A binder for this site on an FCD domain-containing protein from Actinomycetes must complement a helical surface of mixed chemistry, where nonpolar side chains lie among acidic and basic ones. Covering the nonpolar groups releases ordered water, but covering their charged neighbours carries a cost unless lost hydration is replaced.

The target sequence is: MSQPVDHDEPLFPMPPVTEQALRVAVKRLDLTAAVRFETEFHAAWQEAVQTDSTVPMHTFLDRWAVFVALRRHPVRARRLRELEHAAAQAADVATARAKSEEIAALLDEAMREAVA

The starting minibinder, of 93 residues, is: ERERERERERERRLNFVLFLPFLDAFLKVAKMAGILSEEEVEAMLDLAMDVFKKAKKKGKDIDDEELKELRELARKGFEEIAKEVKEEKKKAQ

Here is the predicted structure of the unmutated complex.
């Protein structure tokens, strides 16, 4: 008897951390997120100009790289949404904490992929 | 020594970068849960910071000053959610 192996294969390779590559990836993953991407891009640009610093743009790029890393894996993306919902509906603190710890672990995992 | 400085700077930036999506997830949770009061905001803030700190203890340290800055950023976020929840309840009336 064969059973499906629980594989979380990515939909596409991790793109380079550039505005252009991340924009394409975000659009492929979530068109609503693509709107937020553009809004946050413009806000980061304004902050960078106002503060004469590249840090807002680097932060923007790294944040969206983590977004892509997390969501290009369909099983991981579904698990994140399930954990967020479960944490919000938790009837006791112990359950809310456990779900929150799983959320943090998923995000840490995605960050490592985004910088690898 | 220059490579170690670059690695420390990268680690600090990556801790901050990870914190933002983590905070975004917790803000979503707070909104779905309907938090309103200052007591609820503080409880959610304490939970979020404790969970984040524990998740990062393995291999990536965050100094106390950095944690204080992240906590204040999170506080502003949770306070905004509480306002949004309050406004949504007014519209539903």

All structures and binding effects here are model predictions, and experiments might show otherwise. Binder helix 1 forms most of the starting interface, while helix 2 lies against target R97, S100 and E101. Each round edits the best design so far, called the parent, and is compared with it.

In the first round, the predicted outcome of K28->E + L73->E is a large loss of binding. On binder helix 1, K28 rests against target E84, though near the like charge of target R71, whereas E28 keeps no stable contact. Binder position 73, on helix 3, engages the target in neither form. Repulsion from target E84 or a destabilised binder fold could be responsible, and both edits are dropped.

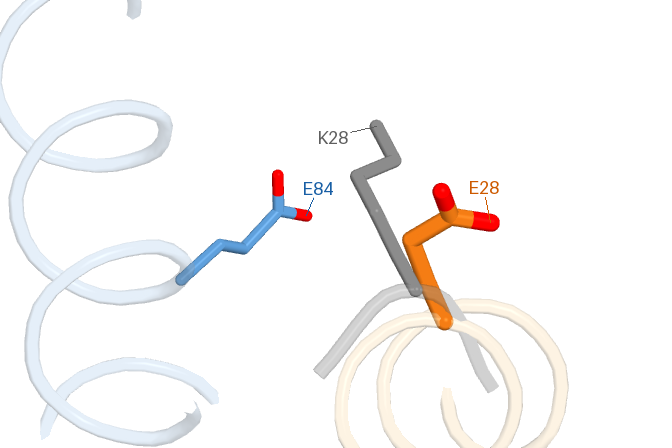
K28->E is shown beside target E84, with the old side chain in gray, the new one in orange and target residues in blue. These views use one predicted model apiece and draw its polar contacts as dashes; only those that persist from model to model count as bonds in the text.

With F22->Q, computed binding comes out about equal to the parent's. Glutamine lies against target A104 and L107 as phenylalanine does, and binder V17 picks up target M111. An aromatic ring thus seems dispensable at this helix 1 position, but the parent stays.

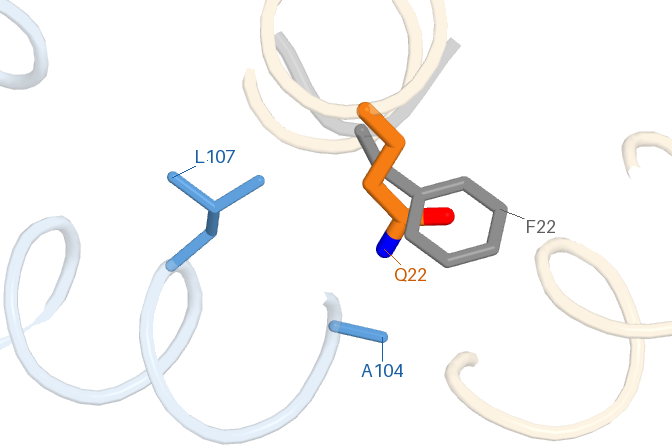
F22->Q is shown with target A104 and L107.

The likely effect of A25->S is that binding gets stronger. On binder helix 1, alanine only grazes target E84 and I103, while serine sits against E84 and hydrogen bonds to it. Binder V17 also gains contact with target M111. The hydroxyl plausibly gives the carboxylate a partner for very little added volume, and this variant becomes the parent.

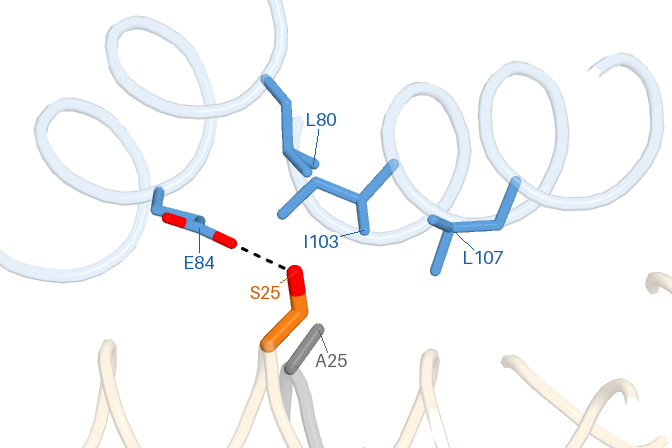
A25->S is shown among target L80, E84, I103 and L107.

The binder carrying S25->Y + D50->S is predicted to underperform the parent by a wide margin. Tyrosine reaches target L80, I103 and L107 but gives up the hydrogen bond to target E84. On helix 2, binder position 50 loses its salt bridge to target R97, and elsewhere binder M32 leaves target H85. The new nonpolar contacts apparently cannot repay the lost polar ones, although neither edit can be blamed alone. Both are discarded.

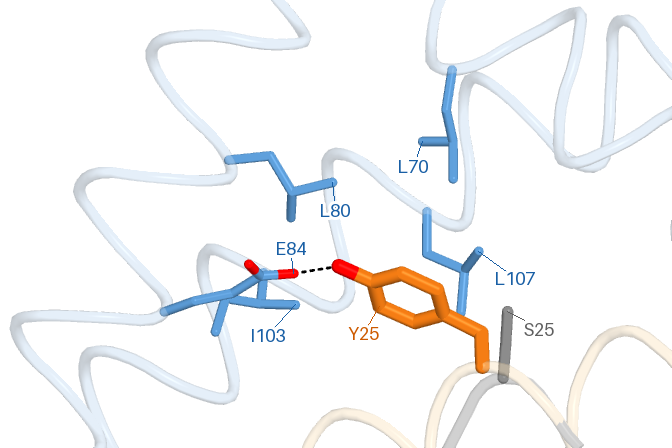
S25->Y is shown with target L70, L80, E84, I103 and L107, the old binder laid onto the new pose.

For the L20->Y + D50->E variant, we would expect binding on par with the parent's. Tyrosine on binder helix 1 takes over leucine's contact with target R63, and glutamate preserves the salt bridge to target R97, suggesting that either acid serves. Gains elsewhere, including a salt bridge from binder D24 to target R63, may offset contacts lost by binder F16, V17 and L18. The parent is unchanged.

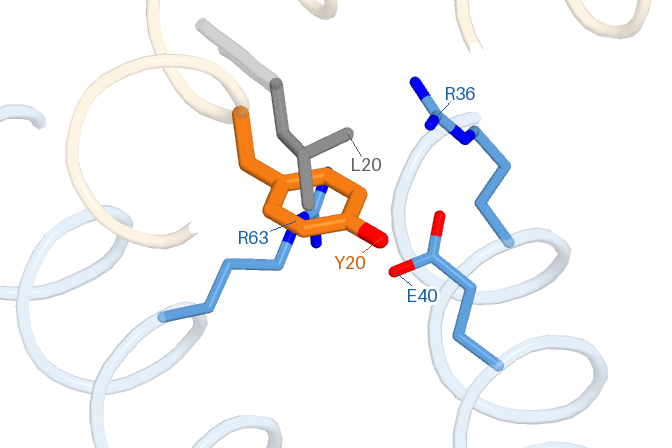
L20->Y is shown with target R36, E40 and R63.

The modelled outcome of A55->V is no real change in binding. Alanine on binder helix 2 scarcely reaches target A104, whereas valine settles against target A104 and D108. Meanwhile binder V17 loses target M111, so the gain and loss may cancel. The edit is not kept.

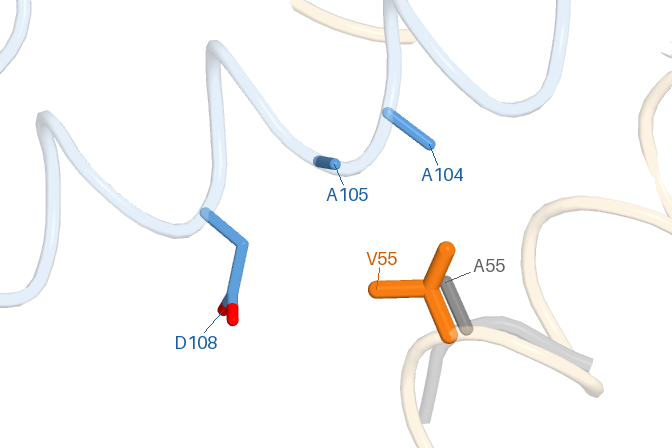
A55->V is shown with target A104, A105 and D108.

With V29->W + V51->R, predicted binding comes out far weaker than for the parent. In the parent, V29 on helix 1 fits against target E84, A87 and A88, and V51 on helix 2 against target S100 and E101. The variant cannot be placed reliably on the target, so its contacts are unknown. One or both larger side chains probably prevent the helices from approaching closely, and the pair is rejected.

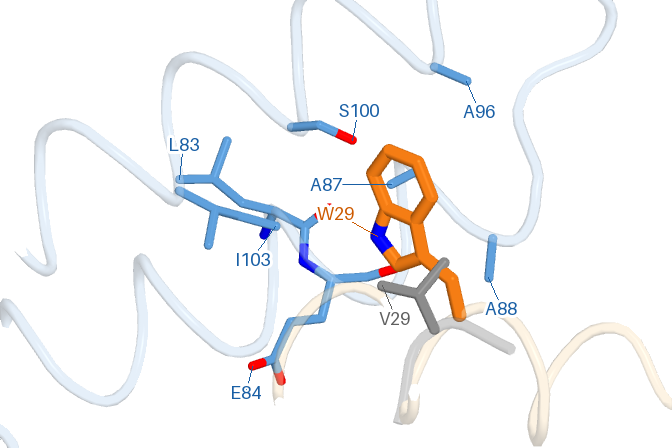
V29->W is shown with target L83, E84, A87, A88, A96, S100 and I103, the variant laid onto the parent's pose.

P21->K + L36->D is likely to make binding stronger. Proline in binder helix 1 only brushes target V66 and L107, while lysine lies firmly against V66. Binder position 36, in a loop, has no lasting target contact before or after. Elsewhere, binder L14 gains target D62 and binder L47 gains target A96. Removing proline may regularise the helix, and aspartate may suit the loop, but their contributions are not separated. Both edits enter the parent.

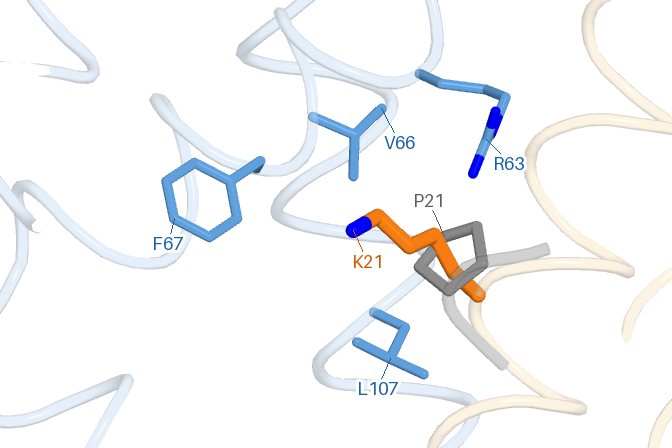
P21->K is shown with target R63, V66, F67 and L107.

Carrying F26->M + M32->L, the binder outperforms the parent in predicted binding. Both positions are on helix 1: M26 retains the contact with target S100, and L32 keeps target H85 and A88 while releasing target E84. Binder L14, L18 and F22 gain contacts with target M111, D108 and I103, respectively. The benefit may therefore come from better seating of the whole helix, and the edits are carried forward together.

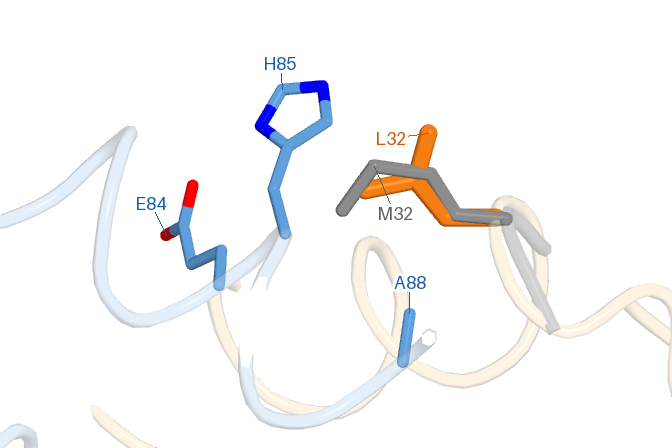
M32->L is shown with target E84, H85 and A88.

For the F16->D variant, we would expect weaker binding than the parent's. Phenylalanine on binder helix 1 covers target T59, but aspartate finds no steady partner, and the hydrogen bond from binder R10 to the backbone of target V115 also disappears. A short, charged side chain seems a poor substitute for the ring's nonpolar surface, so F16 stays.

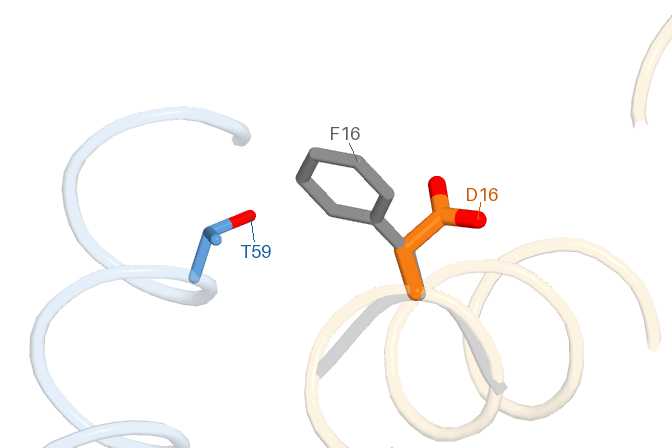
F16->D is shown beside target T59.

The computed outcome of L14->N + M26->Y is a large loss of binding. On binder helix 1, L14 spans target D62, M111 and V115, of which asparagine keeps only M111. Tyrosine maintains the contact with target S100 and adds a hydrogen bond to it. However, binder S25 and K28 no longer pack against target E84, binder R10 loses its hydrogen bond, and binder K28 and K54 come near the like charges of target R71 and R97. Lost nonpolar surface, added bulk or both may unseat the binder, and neither edit is kept.

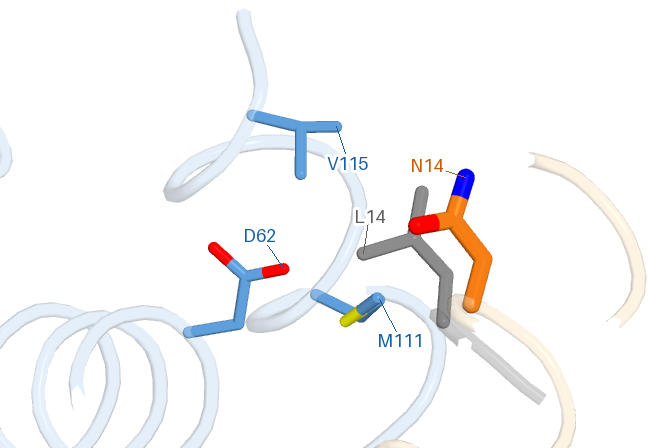
L14->N is shown with target D62, M111 and V115.

With K21->E + L47->W, modelled binding comes out about equal to the parent's. Glutamate on binder helix 1 keeps target V66, reaches target L107 and forms a salt bridge with target R63. Tryptophan on helix 2 extends leucine's footprint from target A96 and R97 to V93 and S100. These gains may be cancelled as binder F22 trades target I103 and L107 for S100 and binder K28 nears target R71. The parent is retained.

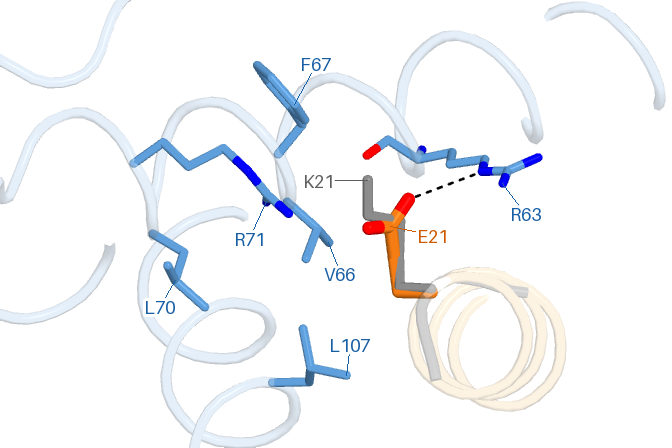
K21->E is shown with target R63, V66, F67, L70, R71 and L107.

The likely effect of R12->K is that binding gets neither stronger nor weaker. Neither side chain at this helix 1 position holds a contact with the target, and the binder's charge is conserved, which plausibly explains the indifference. The edit is set aside.

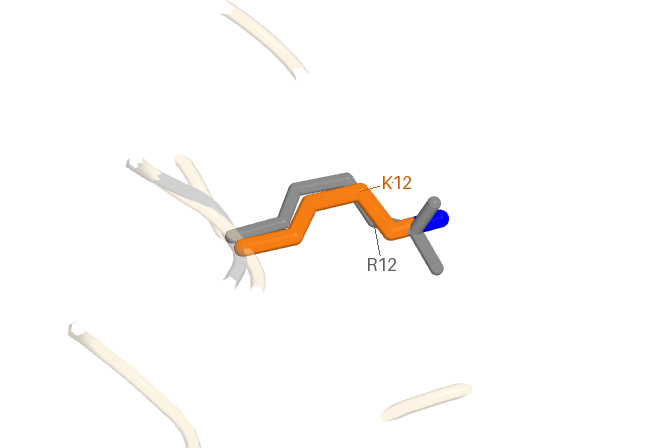
R12->K is shown with no target residue close enough to be drawn.

The binder carrying V29->I is predicted to match the parent. Isoleucine meets target E84, A87 and A88 just as valine does, although binder R10 loses its hydrogen bond and binder K28 leaves target E84. This helix 1 position appears to tolerate an extra carbon without profiting from it, and valine remains.

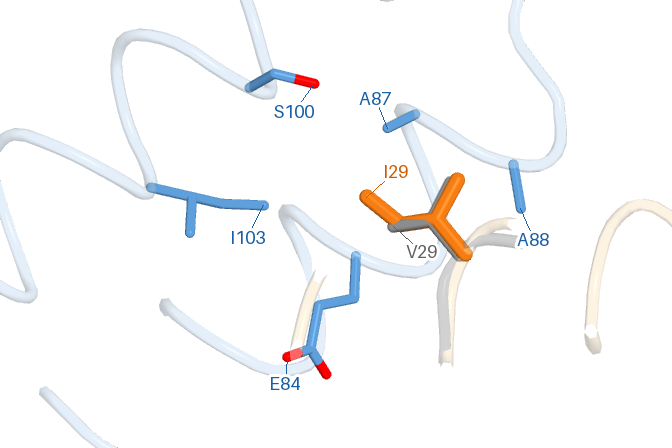
V29->I is shown with target E84, A87, A88, S100 and I103.

For the S25->L + D50->K variant, we would expect binding to be far weaker than the parent's. No dependable arrangement of the complex emerges, so any explanation rests on the parent's contacts. Leucine cannot reproduce the hydrogen bond from binder S25 to target E84, and lysine would bring a positive charge toward target R97, the partner of binder D50. Either change could be costly, and both are dropped.

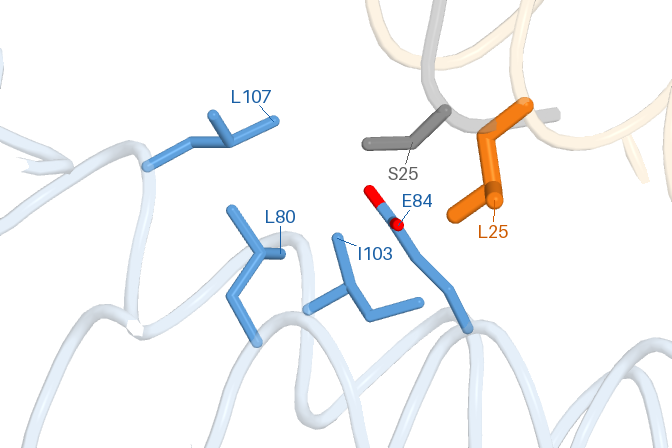
S25->L is shown with target L80, E84, I103 and L107.

The predicted outcome of M26->F + V51->F is a large loss of binding. Binder position 26 still meets target S100, while position 51 on helix 2 shifts from target S100 and E101 to E101 and A104. Binder K60 gains a salt bridge to target D108, but binder R10 loses its hydrogen bond, and binder F16 and S25 no longer pack against target T59 and E84. Since earlier parents accommodate F26, bulk at position 51 is the likelier cause, though this round does not isolate it. Neither edit is kept.

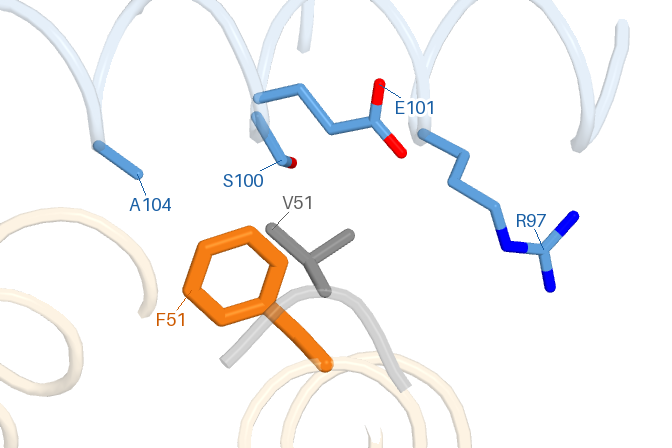
V51->F is shown with target R97, S100, E101 and A104.

The best design of the series carries P21->K + A25->S + F26->M + M32->L + L36->D and is predicted to bind far better than the start, with a confidently modelled interface.

Its sequence is: ERERERERERERRLNFVLFLKFLDSMLKVAKLAGIDSEEEVEAMLDLAMDVFKKAKKKGKDIDDEELKELRELARKGFEEIAKEVKEEKKKAQ

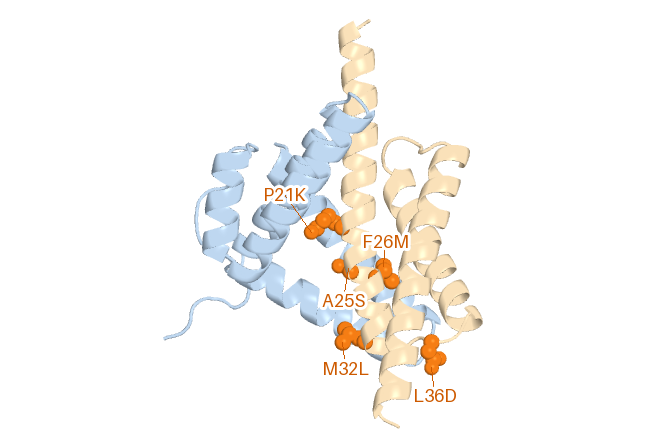
The whole final complex is shown with the target in pale blue, the binder in pale orange and the side chains that differ from the start as orange spheres.

Against this target, the predictions favour a long helix with a largely nonpolar face. Binder L14, F16, V17 and L18 cover the region around target T59 and M111, beside a salt bridge from binder R13 to target D62. Binder F22 meets target A104 and L107, where glutamine is also tolerated, and valine or isoleucine at binder position 29 fits against target A87 and A88. Binder M26 and L32 are favoured as a pair, as are K21 in place of proline and D36 in the loop.

The clearest polar preference is for a small hydrogen-bond donor, serine, at binder position 25 facing target E84. On helix 2, the favoured designs keep an acid at position 50 opposite target R97 and a compact valine at 51. The predictions disfavour aspartate at binder position 16. On the less certain evidence of paired edits, they also argue against large side chains at 25, 29 and 51, loss of the acid at 50, asparagine at 14 with tyrosine at 26, and glutamate at both 28 and 73. Overall, they favour side chains sized to keep both helices seated over those that merely add local contacts.